A nanobody against Gemella flavin reductase

The target is a flavin reductase from Gemella, possibly a single domain of it: MFGENKVEINTTKLYYGFPVILVGYKDDKFKYNATTTSSSYTLGNTITICLRSDSCSAKYIKKYREFSVNLPCDNLMTEIEICGFFSNHNKLQQADLPYTIGKYTDTPLIDECFLSLECVVNKIVEDSGYTHIIGEIKRRLVDNKLLSEDGTLLGDKVRTVHFVGDSDKRVYRFLKEETASLGDFVEDGTSSCS

The starting design is a 125-residue nanobody: DVQLVESGGGLVQPGGSLRLSCAASGFTFSYTILGWFRQAPGKEREFIGAISLSRGTAYYADSEQGRFTISRDNSKNTLYLQMNSLRPEDTAVYYCAKASLEEWRIDQAKDYAYWGQGTLVTVSS

Structure prediction before any mutation:
């Protein structure tokens, strides 16, 4: 049982379960490229991503002020690693990842990712060797198998890959098949029978 | 503490072979990525390749043309670099290094947090 005995740990590189994403961008050398990251979140109609400031992706997203966010399933683990491991490579070509150019952005939307976002840069914050990019989401595309007949996103069918751990042990975690609904755990206090 | 100690360097004739070893301690030798770099005099450290210790999958710099092979022996906490068909331009100090794993990038020296002292390889007649 957790929560009984915590001890202090000293790490500056803790990932506590961030979804793995592929960031698509326009690249002067290769025309279009992608990079793997996991430090991201959405709020309202915005998304924030974080990239190393010395990366080609940060450089070109600052220049062109557009990017895509593409969510892979666990069938793309090799492609995730190719897009992450190598610098100064045409990673979309190296990973053999087909893509479509965005409707609102000149960015690659990765065809085999189950969800893609087209984003334009709103604000950039540089801090401690990282570039934080706040983007406005212009378009959301999802595999139609993840939509109900009435167009509701089937959250119970969404299966993201997660990056977890610190510098001594990094792992991918995969979501369980089992889900629960919002409200399943707080009981109605009006029950009169047992 | 993380410690990495390279060995096996020396003088070798052109066309010869050499195997470098990197003895590792101070971390779990199955959960990380280790790399080989080299540094010729007056040059920056050059990425040779890296290996995932869990699966033993090796990744090589584009400039490597199949002459070098990276392997590991988890039971001995040891990383290896097998170098074949050596040339005078392979003369350098060879380093093993442990990735910081801050993110996915593994092919730049700044992606590595811990370094060995290096072992000198000299290729000459």
């Amino acid at each position: 049982m957790f929560g009984e005995n915590k001890v202090e740990i000293n790490t500056t590189k803790l990932y506590y379960g961030f979804p793995v994403i592929l960031v698509g961008y326009k690249d002067d050398k290769f025309k279009y490229n992608a990079t793997t990251t996991s430090s991201s979140y959405t709020l309202g109609n915005t998304i924030t991503i974080c990239l190393r400031s010395d990366s080609c992706s940060a450089k070109y997203i600052k220049k062109y002020r557009e990017f895509s966010v593409n969510l892979p399933c666990d069938n793309l683990m090799t492609e995730i690693e190719i897009c992450g491991f190598f610098s100064n490579h045409n990673k979309l070509q190296q990973a053999d990842l087909p893509y479509t150019i965005g409707k609102y952005t000149d960015t690659p939307l990765i065809d085999e990712c189950f969800l893609s976002l087209e984003c334009v840069v709103n604000k950039i914050v540089e801090d401690s060797g990282y570039t934080h990019i706040i983007g406005e989401i212009k378009r959301r595309l999802v595999d139609n198998k993840l939509l109900s007949e009435d167009g509701t996103l089937l959250g119970d069918k969404v299966r993201t890959v997660h990056f977890v751990g610190d510098s001594d042990k990094r792992v991918y975690r995969f979501l369980k098949e089992e889900t629960a609904s919002l409200g399943d755990f707080v009981e109605d206090g009006t029950s009169s029978c047992s | 503490d993380v410690q990495l100690v390279e060995s096996g360097g020396g003088l070798v004739q052109p066309g010869g072979s050499l195997r470098l070893s990197c003895a590792a301690s101070g971390f779990t030798f199955s959960y990380t990525i280790l790399g080989w770099f080299r540094q010729a005099p007056g040059k920056e450290r050059e990425f040779i390749g890296a290996i995932s210790l869990s699966r033993g999958t090796a990744y090589y710099a584009d400039s490597e043309q199949g002459r070098f092979t990276i392997s590991r022996d988890n039971s001995k906490n040891t990383l290896y670099l097998q170098m074949n068909s050596l040339r005078p331009e392979d003369t350098a100090v060879y380093y093993c290094a442990k990735a910081s794993l801050e993110e996915w990038r593994i092919d730049q020296a700044k992606d590595y947090a811990y370094w060995g002292q290096g072992t000198l390889v000299t290729v000459s007649s």

All structures here are modelled, and each verdict on binding is a prediction drawn from the computed interface, not a measurement. Residues are numbered sequentially along each chain rather than by an antibody scheme.

The nanobody meets the target mainly through CDR3. Its W104 sits among target V20, T36, T37, S38, G84, F85 and F163 and hydrogen-bonds to target Y172. Binder residues 105 to 108 run along target G84 to S87, whose F85 also touches binder I33 and Y59. Salt bridges join binder K98, E102 and K110 to target D168, R52 and D54, respectively.

1. The swaps L101V and D107I are predicted to be severely damaging. Originally, L101 rests against target S167 and R170, while D107 hydrogen-bonds to target S87. An isoleucine side chain cannot form such bonds, but the design finds no reliable pose, so the cause is uncertain.

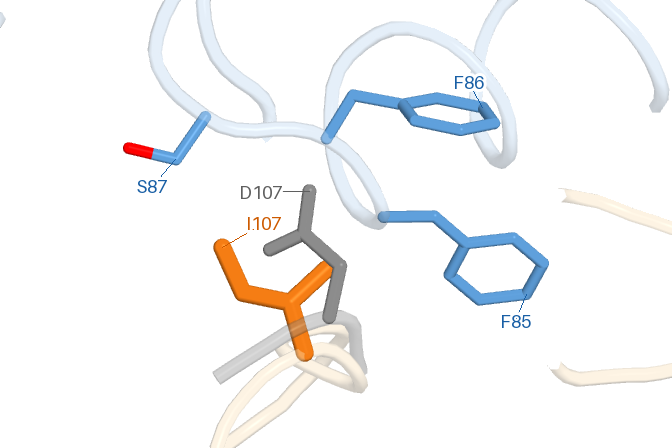
D107I is shown with the old side chain gray, the new one orange, and target F85, F86 and S87 blue. Here and below, any dashes link polar atoms that lie close in one sampled model; a bond that most other predictions lack is treated as absent in the text.

2. Combining I33L, E103Y, I106H and Q108T is also predicted to be very damaging. Both isoleucines lie against target F85, and disturbing this nonpolar patch may contribute. The new side chains cannot be placed with confidence.

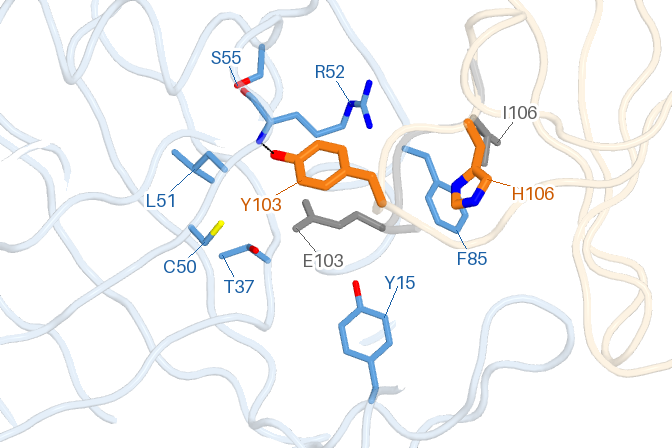
E103Y and I106H appear with target Y15, T37, R52 and F85.

3. L53P, L101P, E102D and Q108E are predicted to be advantageous, and all four are carried forward. P101 keeps the backbone hydrogen bond to target R170 and may stiffen the loop. The shorter D102 retains the salt bridge to target R52 and adds one to K13, while E108 gains a hydrogen bond to target S87. The binder's unchanged E103 now settles against target Y15 and T37. Position 53 has no steady contact before or after, and no single swap can take the credit.

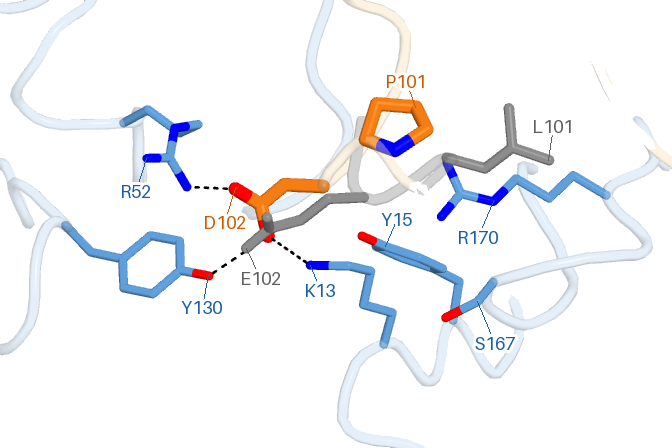
E102D and L101P are drawn among target K13, Y15, R52, Y130 and R170.

4. Adding Y31D and T32V is predicted to be advantageous, giving a new best design so far. The two positions keep their partners, target K169 and D168 respectively, and an acid plausibly suits the neighbouring lysine. Elsewhere, binder S100 gains a hydrogen bond to the backbone of target S167, and binder I33 regains contact with target F85.

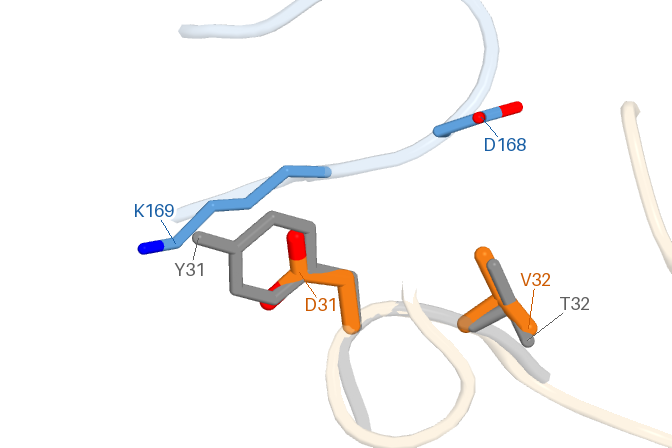
Y31D and T32V are shown beside target D168 and K169.

5. For E103V with R105L, the prediction is heavily damaging. In the best design so far, E103 hydrogen-bonds to target T37, S38 and S39, and R105 pairs with target D54. Hydrocarbon side chains can do neither, which may be why no dependable pose emerges.

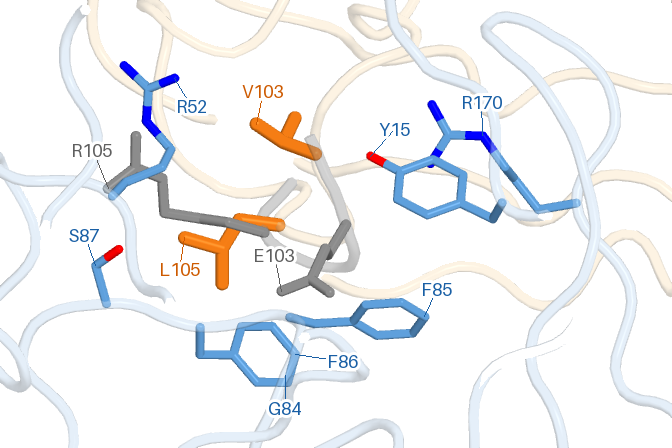
E103V and R105L are laid onto the earlier design's pose near target Y15, R52, G84 and R170.

6. D31W, V32N, W104S and K110N together are predicted to be severely damaging. W31 still touches target K169, but N32 only grazes target D168 and N110 loses the salt bridge to target D54. S104 scarcely reaches the pocket that tryptophan fills, probably a major part of the cost.

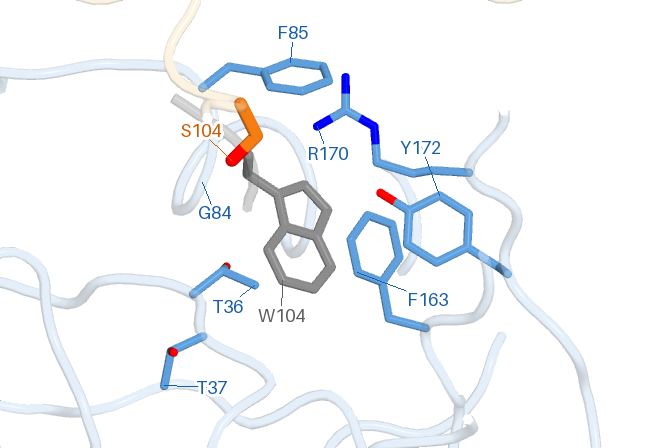
W104S is surrounded by target T36, T37, F85, F163 and Y172.

7. The acid-to-amide swaps E103N and D107N are predicted to be strongly damaging. N103 lies against target R52 and gives up the hydrogen bonds to T37, S38 and S39. N107 keeps most of its contacts with target F86 and S87, which suggests that position 103 matters more.

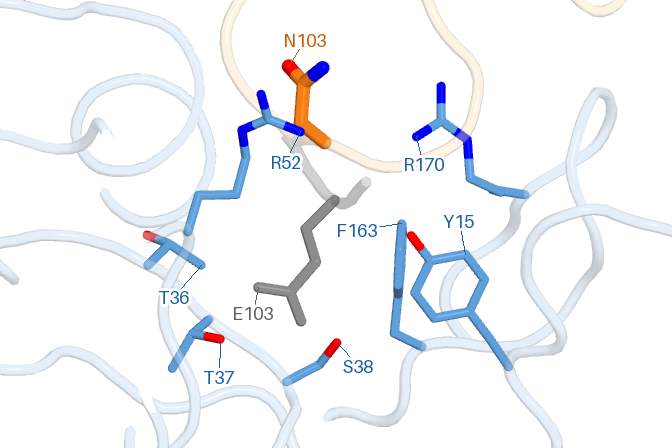
E103N appears with target Y15, T37, S38, R52 and R170.

8. A design with S100W and I106F is predicted to be highly damaging to binding. W100 loses the hydrogen bond to target S167 and finds no steady partner. F106 preserves the contacts with target F85, but binder I33 loses that ring and binder D102 no longer rests on target Y130. The added bulk may displace its neighbours.

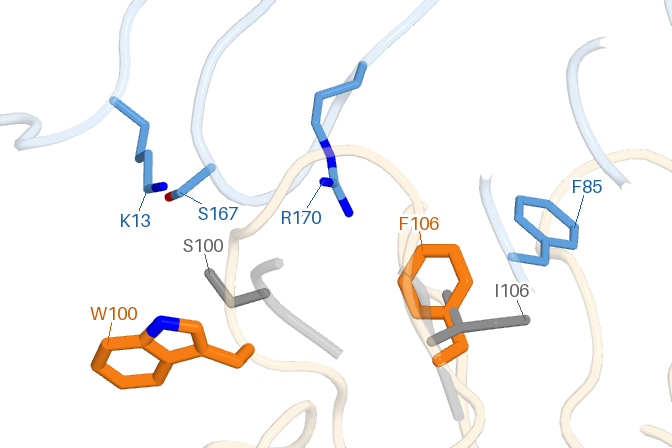
I106F and S100W are drawn with target K13, F85, S167 and R170.

9. R105E with D107H is predicted to be tolerated, with about the same result as the best design so far, and is not kept. E105 exchanges a salt bridge with target D54 for one with target R52, removing a close pairing of positive charges. H107 touches target S87 without hydrogen-bonding, and binder I106 loses its backbone bond to target F85. The better charge match may offset these losses.

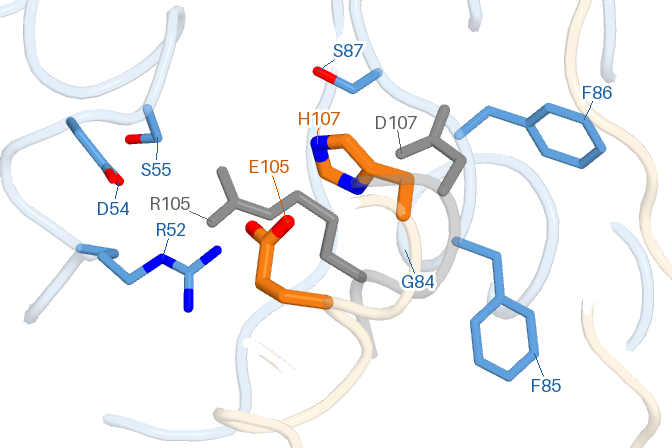
D107H and R105E are shown near target R52, D54, F85 and S87.

10. S100Y and W104M are predicted to be very damaging. Y100 touches target S167 but lacks serine's hydrogen bond. M104 still reaches target F85 and F163, yet loses V20, T37, S38 and the bond to Y172. A flexible nonpolar chain seems a poor substitute for the broad indole ring and its NH.

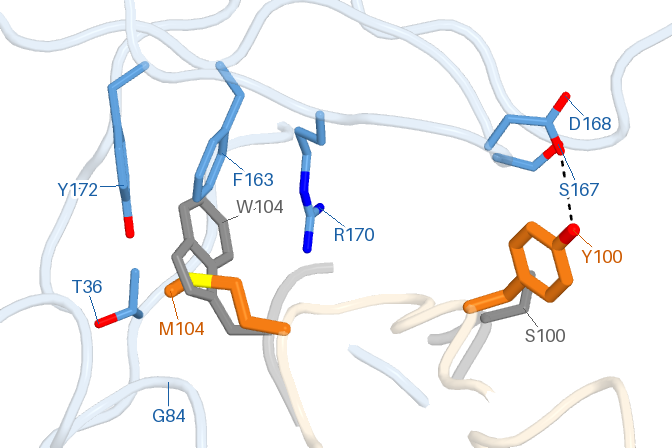
W104M and S100Y appear among target T36, F163, S167 and Y172.

11. The set S100A, D102L, E103D and R105Y is predicted to be damaging. A100 loses the bond to target S167, L102 forfeits those to target R52 and Y130, and D103 falls short of target T37 to S39. Y105 lies against target R52, S55 and F86, apparently without making up the difference.

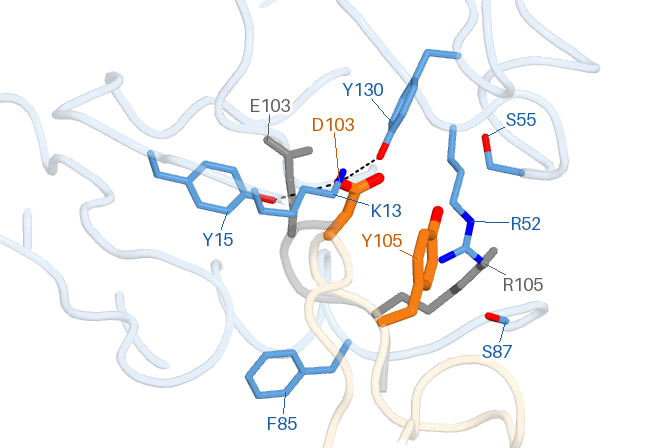
E103D and R105Y are drawn with target Y15, R52, S55 and F85.

12. Pairing D102N with I106P is predicted to be severely damaging. Asparagine lacks the charge that complements target R52, and proline has no backbone NH and may bend the loop beside target F85. Without a trustworthy pose, both explanations remain conjecture.

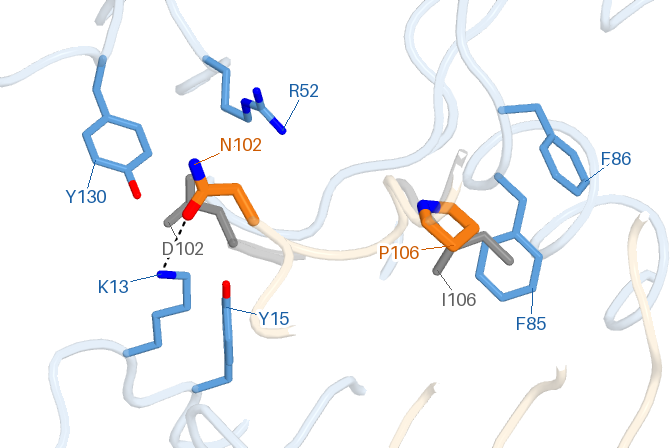
D102N and I106P are shown with target Y15, R52, F85 and Y130.

13. S100R and D107I are predicted to be damaging. R100 hydrogen-bonds to target T12 and S167, but I107 loses the hydrogen bonds to target S87 and the contact with F86. Design 9 tolerates similar losses, so they may not be the whole explanation.

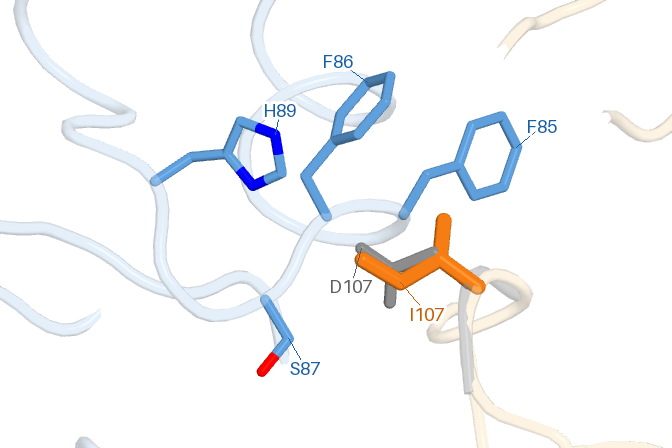
D107I appears beside target F85, F86, S87 and H89.

14. Restoring three starting residues through D31Y, P101L and D102E, along with E103D, is predicted to be damaging. Y31 and L101 keep the existing contacts, but the salt bridge to target R52 passes from binder position 102 to D103. The hydrogen bonds to target T37 to S39 vanish, suggesting that glutamate's reach matters as well as its charge.

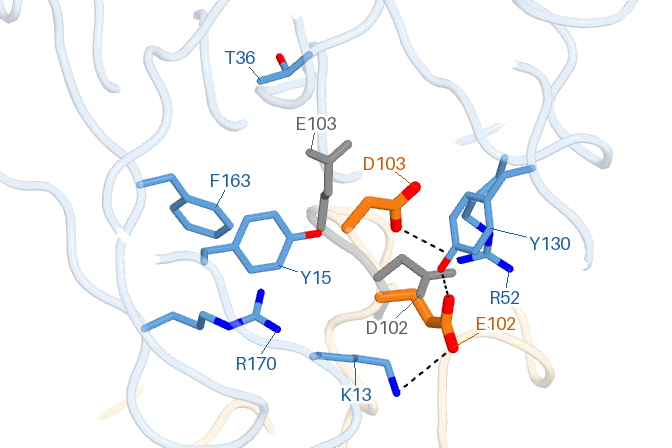
E103D and D102E are drawn among target K13, Y15, R52, Y130 and R170.

15. L34M and A113D are predicted to be advantageous, and both are kept. Their own contacts do not explain this: M34 has no steady target partner, and D113 lies near the like charge of target D168. The benefit may be indirect, since binder D31 gains a salt bridge to target K169 and binder W104 now also touches target I80.

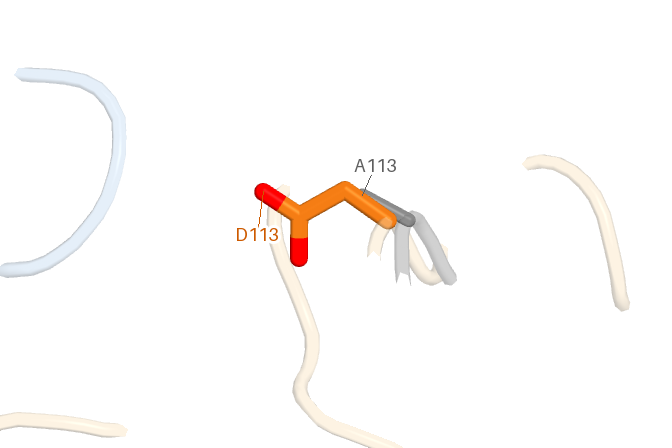
A113D is shown with no target residue close enough to draw.

Design 15 is the best overall and is predicted to bind far better than the start, with a confidently modelled interface. It carries Y31D, T32V, L34M, L53P, L101P, E102D, Q108E and A113D.

Final sequence: DVQLVESGGGLVQPGGSLRLSCAASGFTFSDVIMGWFRQAPGKEREFIGAISPSRGTAYYADSEQGRFTISRDNSKNTLYLQMNSLRPEDTAVYYCAKASPDEWRIDEAKDYDYWGQGTLVTVSS

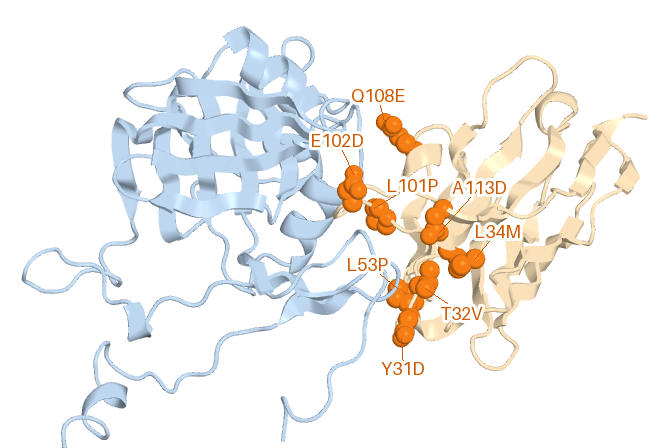
The final complex has the target in pale blue, the binder in pale orange, and side chains that differ from the start as orange spheres.

Because every swap comes with others, the target's preferences at single positions are inferences. The predictions favor a CDR3 anchored by tryptophan at 104, in the pocket lined by target F85, F163 and Y172, and by glutamate at 103, long enough to reach target T37 to S39. Around these, they favor a small serine at 100, proline at 101, aspartate at 102 near target R52, isoleucine at 106 against target F85, and hydrogen-bonding acids at 107 and 108 beside target S87. Binder D31, K98 and K110 supply complementary charges, while position 105 appears to accept either sign.

The predictions disfavor designs that shrink W104, shorten or neutralize E103, remove the charge at 102, or put bulky side chains at 100 and 106. Positions with little direct contact remain worth exploring, since swaps there can accompany a better computed fit elsewhere.